Our starting design is a 63-residue minibinder that lays a helix against its target and pairs one of its strands with a target strand. The target is a substrate-binding domain-containing protein from Agathobaculum, possibly just one domain of it.

The target sequence is: MKKLTIKDIAKMAGVSHTEDGYRTGLAYFTRCIKGKKSIATGILCISDHFALGVMQAAVETGVDIPGQISLIGFDDVSFASLPKIQLTTISQPKEEICEAAVQTLEELIAADGPAPISCKTIEPVLVRRDTCGPSGGRALW

The binder starts as: SNAMKLRIFNALVARFQANPDIEVDVTVEPRPGGRVLTAEFRERGRERPFLVMDFFQPDDDDQ

Here is the predicted structure of the unmutated complex.
């Protein structure tokens, strides 16, 4: 069986949003590495496809996800759970959950306090995988 | 759909903008076939953003 890369998975997904994520991520990380911009604690992409492109850019620039920056996608599409991807993402994004998505994100950010929140306190909307730091990303989040 | 995702993007921006301790900077960057909207969220008085949010908005649909 051929080993799959992030680039191979992006080709299988067949979407231009991944390319836009790559270009955006590359520009952003390059500016951060050159010291022209302070790197954020986390990135939320309103598409898993866009997030995949950002991950490709992180690999190419040497930015560590989740070590230096946490990444959250949106949709929980099939590639998000692939072993080499393991993208933290938001499942079942419906219009009625817009406020819930904001509250879930605010709770994740608030876990920077003295005691990190556990995975069990995060609403079922958030599918936590490997692209976010430990229990709310306290180290870098 | 893109319309739903744009509504979620705007709702998140608006929610954080309502918090007086949060600064939100929204930028637009052109791309072939559309544009990328980027929102940076910072606690007032801090240089490092705690969150960056990205959304690709296509040009007018052909439909």
């Amino acid at each position: 069986m051929k080993k799959l890369t992030i680039k191979d998975i992006a080709k299988m997904a067949g979407v231009s949003h991944t390319e836009d994520g790559y270009r955006t991520g590359l520009a952003y990380f390059t500016r951060c590495i050159k010291g022209k911009k302070s790197i954020a604690t986390g990135i939320l992409c309103i598409s898993d496809h866009f997030a995949l492109g950002v991950m490709q850019a992180a690999v190419e620039t040497g930015v560590d996800i989740p070590g230096q920056i946490s990444l959250i996608g949106f949709d929980d599409v099939s590639f998000a759970s692939l072993p080499k991807i393991q993208l933290t993402t938001i499942s079942q994004p419906k219009e009625e959950i817009c406020e819930a998505a904001v509250q879930t994100l605010e709770e994740l950010i608030a876990a920077d306090g003295p005691a990190p929140i556990s995975c069990k306190t995060i609403e079922p909307v958030l599918v936590r995988r490997d692209t976010c730091g430990p229990s709310g990303g306290r180290a870098l989040w | 759909s893109n319309a739903m995702k744009l509504r979620i993007f705007n709702a998140l921006v608006a929610r954080f903008q309502a918090n007086p301790d949060i600064e939100v900077d929204v930028t637009v960057e052109p791309r072939p076939g559309g544009r990328v909207l980027t929102a940076e969220f910072r606690e007032r008085g801090r240089e490092r953003p705690f969150l960056v949010m990205d959304f690709f908005q296509p040009d007018d649909d052909d439909q």

Every structure here, and every gain, loss or tie, is estimated by computation rather than measured.

The binder's third strand makes backbone hydrogen bonds with target Gly42, Leu44 and Ile46. Its helix runs past target Phe74, Val102 and Ile109, with binder Lys5 forming a salt bridge to target Asp75.

We begin with p.Leu51Asn/p.Phe55Trp. Binder Leu51 only grazes the target around Ile43, while Phe55 rests on target Ile46. The pair underperforms in silico, and no reliable pose emerges. Added polarity or added bulk could be responsible, so we keep the starting design.

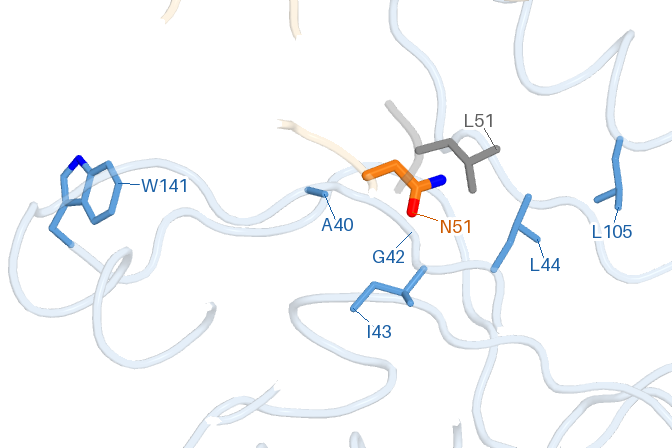
Here is p.Leu51Asn near target Ile43, Leu44 and Trp141, with the old side chain gray, the new one orange and target residues blue. Here and below, any dashes link polar atoms that lie close in one sampled model; only those that persist from model to model count as bonds in the text.

Next comes p.Glu43Phe, where the binder's glutamate has no steady partner. Predicted affinity rises sharply. The new ring lies against target Ile109, probably covering a nonpolar patch that suits a carboxylate poorly. Elsewhere, binder Arg46 gains a salt bridge to target Asp112. This becomes the best design so far, and we build on it.

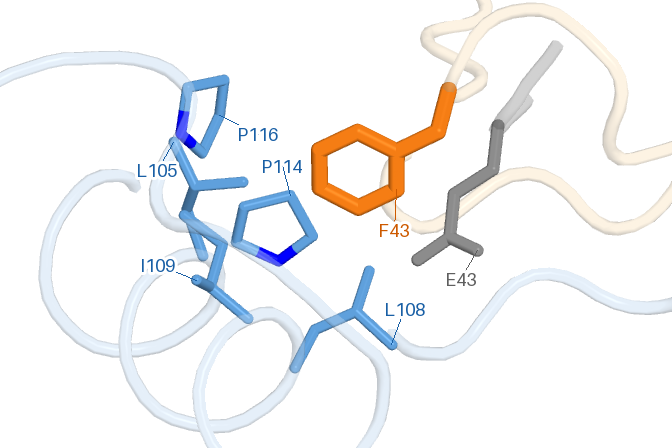
This shows p.Glu43Phe beside target Leu105, Leu108 and Ile109.

In p.Phe43Tyr/p.Phe55Thr, we replace the rings touching target Ile109 and Ile46. The variant ranks far lower and has no dependable pose. Burying a hydroxyl at 43 or losing the ring at 55 might explain it, but this step cannot separate them.

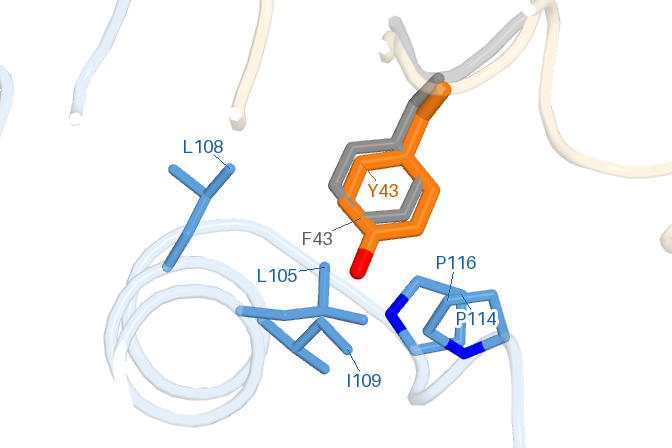
With the variant laid onto the earlier pose, p.Phe43Tyr appears near target Leu105 and Ile109.

Now take p.Arg31Asn/p.Phe56Asn. Binder Arg31 forms a salt bridge with target Asp20 and a hydrogen bond with Thr24, while Phe56 lies against target His17, Asp20 and Phe50. Predicted affinity decreases. Both asparagines hydrogen-bond to Asp20, but the salt bridge and the Thr24 and His17 contacts disappear. The new bonds apparently cannot repay those combined losses.

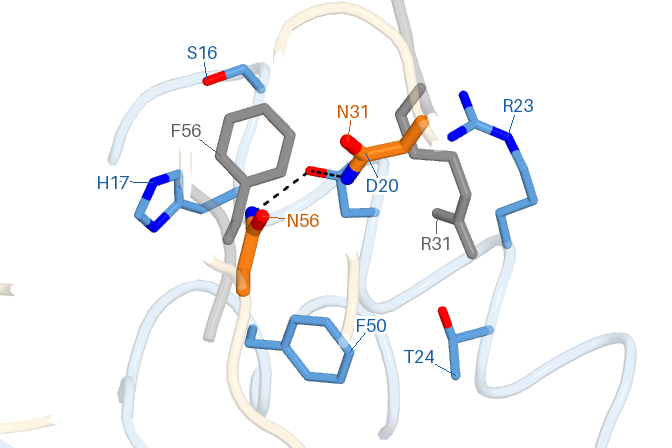
The view shows p.Arg31Asn/p.Phe56Asn with target His17, Asp20, Thr24 and Phe50.

With p.Phe55Tyr, we add a hydroxyl to the ring on target Ile46. Predicted affinity is essentially unchanged. Tyrosine keeps that contact, and its hydroxyl seems to add little. Phenylalanine stays.

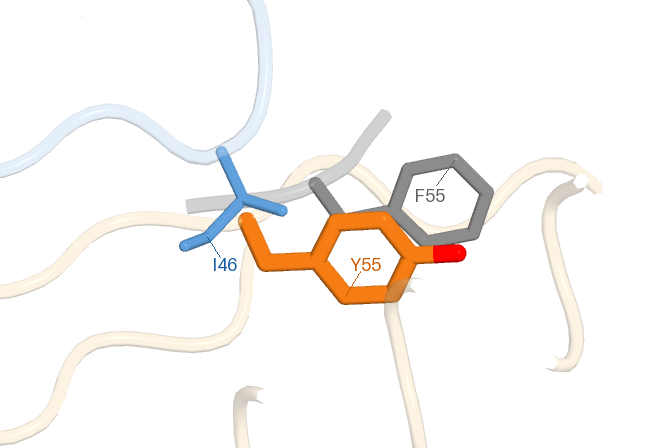
Here p.Phe55Tyr is drawn with target Ile46.

The replacement p.Arg48Gly removes a loop side chain that touches target Ser38 and Trp141 and hydrogen-bonds to the backbone of Ile39. Predicted affinity falls steeply, and the pose becomes uncertain. The arginine plausibly anchors this loop, which glycine would also make more flexible.

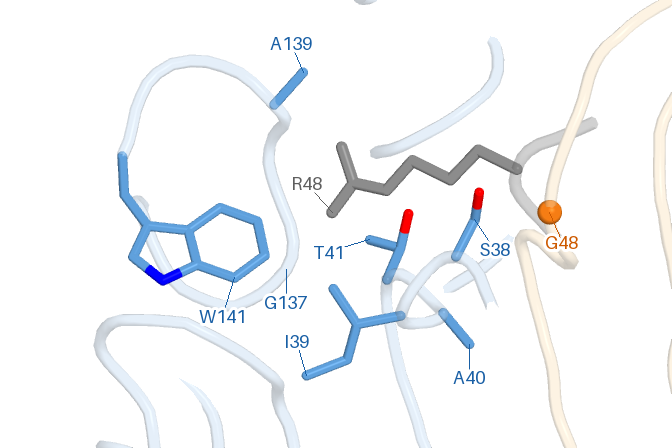
The p.Arg48Gly variant is laid onto the earlier pose, near target Ser38, Ile39 and Trp141.

On the binder's helix, p.Ala11Arg changes a residue with no lasting target contact. This design outperforms the best design so far in silico. Arginine reaches target Cys98 and forms a salt bridge with Glu99, suggesting that length and positive charge suit this acidic stretch. We carry it forward alongside Phe43.

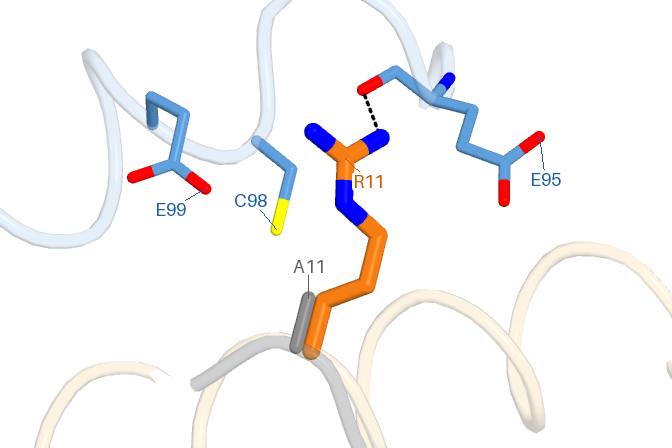
We see p.Ala11Arg with target Glu95, Cys98 and Glu99.

One turn along, p.Arg15Gln replaces a side chain now resting on target Val102. The variant ranks lower. Glutamine finds no steady partner, and binder Arg11 loses touch with target Cys98. The shorter, neutral side chain may lack the reach this surface needs.

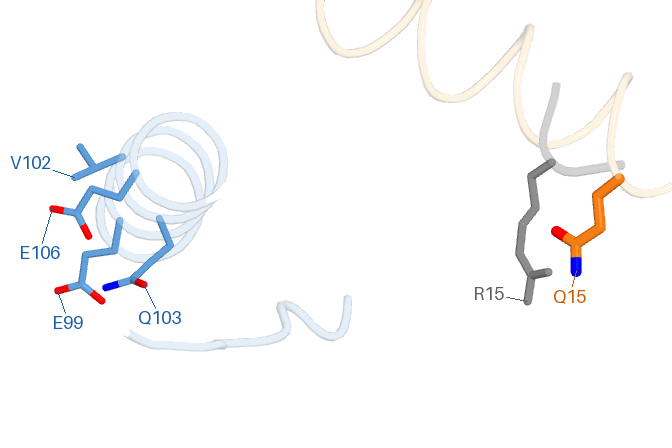
This is p.Arg15Gln near target Glu99, Val102 and Glu106.

Back on the strand, we try p.Leu51Ile, where leucine now touches target Ile43. Predicted affinity decreases substantially. Isoleucine contacts target Gly42 instead. Since the two side chains are equally large and similarly nonpolar, shape probably matters: branching next to the backbone may spoil the fit.

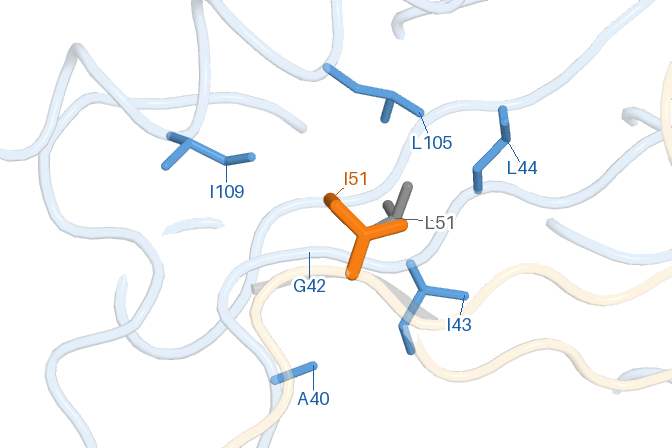
The close-up places p.Leu51Ile among target Gly42, Ile43 and Leu44.

The step p.Arg11Tyr exchanges the residue engaging target Cys98 and Glu99. It underperforms in silico. Tyrosine settles on target Val102, which binder Leu12 and Arg15 no longer touch. The ring seems to compete with its neighbours while giving up the salt bridge.

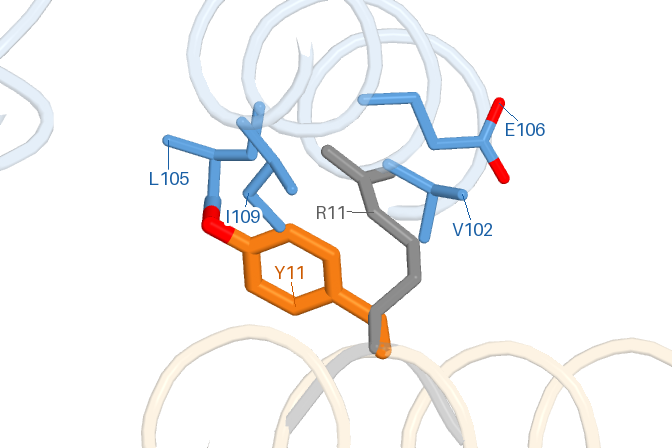
With the old binder laid onto the new pose, p.Arg11Tyr is shown near target Val102, Leu105 and Glu106.

Near the start of the helix, p.Met4Glu changes a residue lying against target Pro93 and Lys94. Predicted affinity falls. Glutamate retains only the Lys94 contact, without forming a salt bridge. Methionine's nonpolar chain is probably the better partner for proline, so it stays.

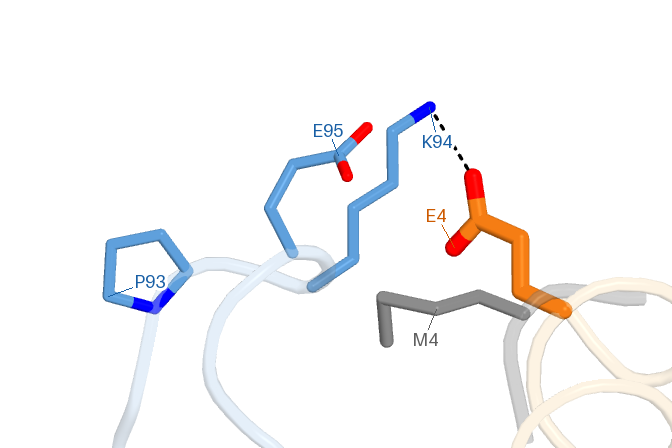
Here is p.Met4Glu beside target Pro93, Lys94 and Glu95.

We turn to p.Val52Ile/p.Asp54Phe. Both binder residues pair with the target's strand through their backbones; Val52 also touches target Tyr28 and Ala40, and Asp54 touches target Phe50. Predicted affinity increases. The pairing holds, both new side chains reach target Ile43, and Phe54 adds Thr24, although the helix sheds some contacts. Fuller nonpolar packing is the likely benefit, but we cannot yet apportion it. Both replacements join the best design so far.

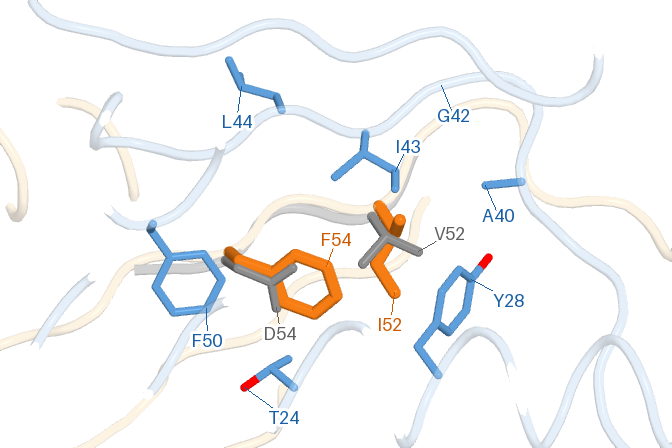
This shows p.Val52Ile/p.Asp54Phe with target Thr24, Tyr28, Ile43 and Phe50.

Consider p.Arg48Pro/p.Phe54Gly. Binder Arg48 now hydrogen-bonds to the backbones of target Ile39 and Gln68, despite the like charge of nearby Arg138, and Phe54 covers target Thr24, Ile43 and Phe50. The pair ranks much lower. Proline rests on target Ser38, Ile39 and Ala40 without those hydrogen bonds, and glycine keeps only the strand pairing. Binder Glu40 also loses its salt bridge to target Lys37. Either replacement could be costly.

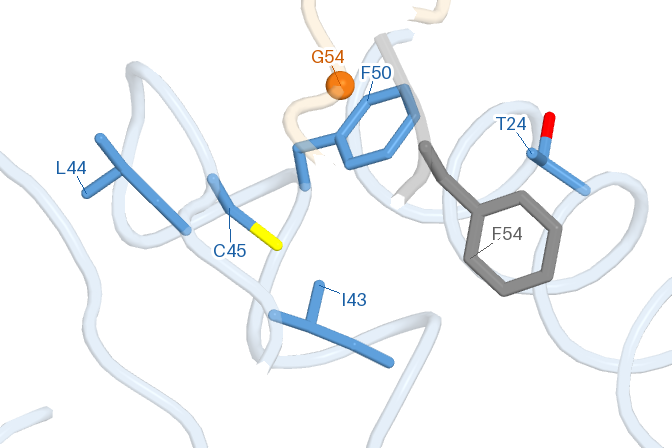
Of this pair, p.Phe54Gly is shown, with target Thr24, Ile43 and Phe50.

Then p.Phe54Gly comes alone, removing the same ring from target Thr24, Ile43 and Phe50. Predicted affinity drops sharply again. The backbone hydrogen bonds survive, but binder Ile52 loses target Ile43 and Leu51 loses target Trp141. Removing this side chain is therefore damaging by itself, probably because it leaves a gap and loosens neighbouring packing.

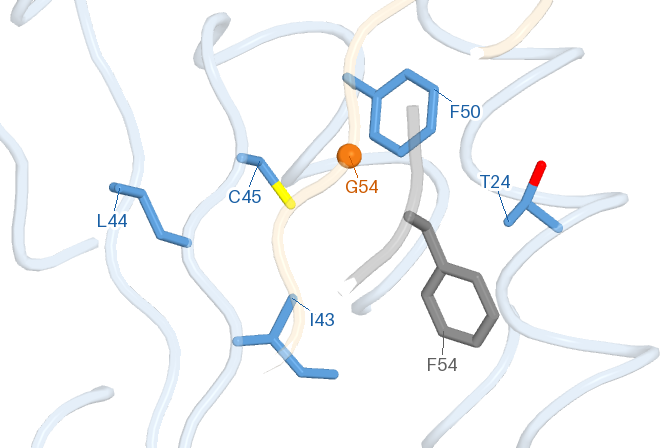
The single replacement p.Phe54Gly appears with target Thr24, Ile43, Leu44 and Phe50.

In the binder's loop, p.Glu47Leu changes a residue that only brushes target Ser38. The design underperforms in silico. Leucine makes equally little contact, but the pose shifts: the helix gains packing, while binder Phe50 loses its backbone bond to target Gly42. The local contacts do not explain why.

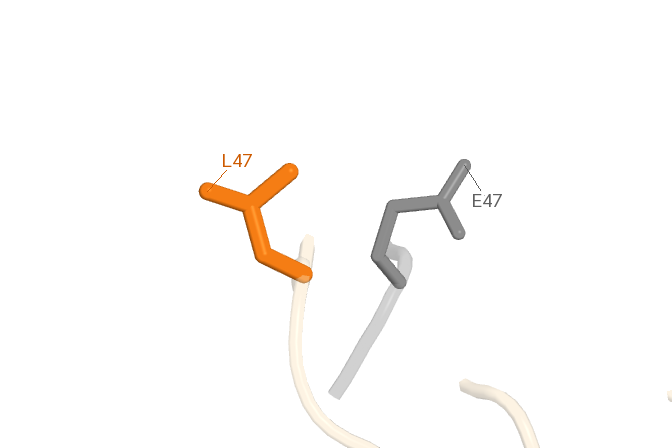
For p.Glu47Leu, the old binder is laid onto the new pose, with no target residue close enough to draw.

We revisit p.Phe55Tyr in this newer background, where phenylalanine still rests on target Ile46. It ranks about level with the best design so far. The pose shifts, taking tyrosine to target His17, Asp20 and Phe50, with a hydrogen bond to Asp20. Lost contacts along the strand may offset those gains, and we retain phenylalanine.

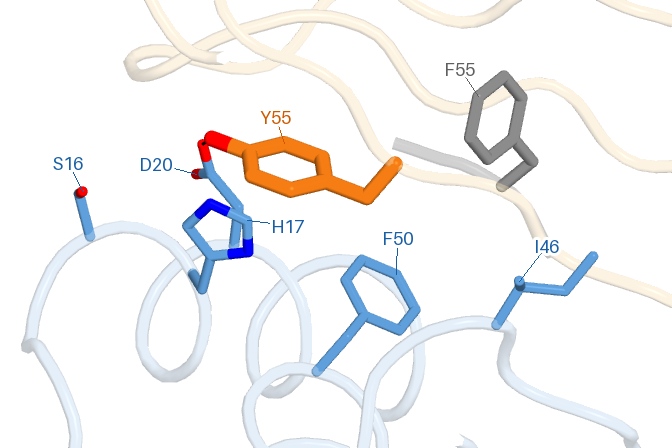
Here p.Phe55Tyr is drawn with target His17, Asp20, Ile46 and Phe50.

The overall best is thus p.Ala11Arg/p.Glu43Phe/p.Val52Ile/p.Asp54Phe. It ranks far higher than the start, with a confidently predicted interface.

Its sequence is: SNAMKLRIFNRLVARFQANPDIEVDVTVEPRPGGRVLTAEFRFRGRERPFLIMFFFQPDDDDQ

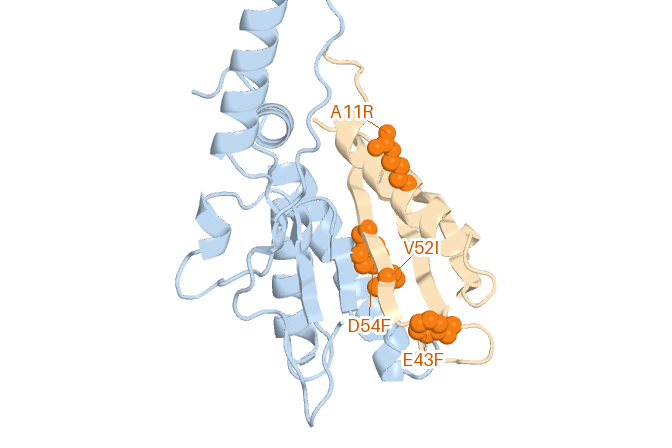
The whole final complex shows the target in pale blue and the binder in pale orange, with side chains that differ from the start as orange spheres.

So what does this target want? The predictions favor a binder strand paired with target Gly42, Leu44 and Ile46 and carrying well-fitted nonpolar side chains: leucine at 51, isoleucine at 52 together with phenylalanine at 54, and phenylalanine or tyrosine at 55. They favor arginine at binder position 48, reaching the target's backbone, and keeping Arg31 and Phe56, tested only together, around target Asp20.

They also favor binder Phe43, Met4, Arg11 and Arg15, although none shows steady contacts in the final model, so their roles are less certain. The helix is held there by Lys5 and Ile8 near target Phe74, neither of which was varied.

What the predictions discourage is glycine at binder position 48 or 54, isoleucine at 51, negative charge at 4 or 43, and giving up the helix arginines. Nor is added hydrophobicity a general remedy: it helps where it meets a nonpolar patch, but tyrosine at 11 and leucine at 47 both rank lower.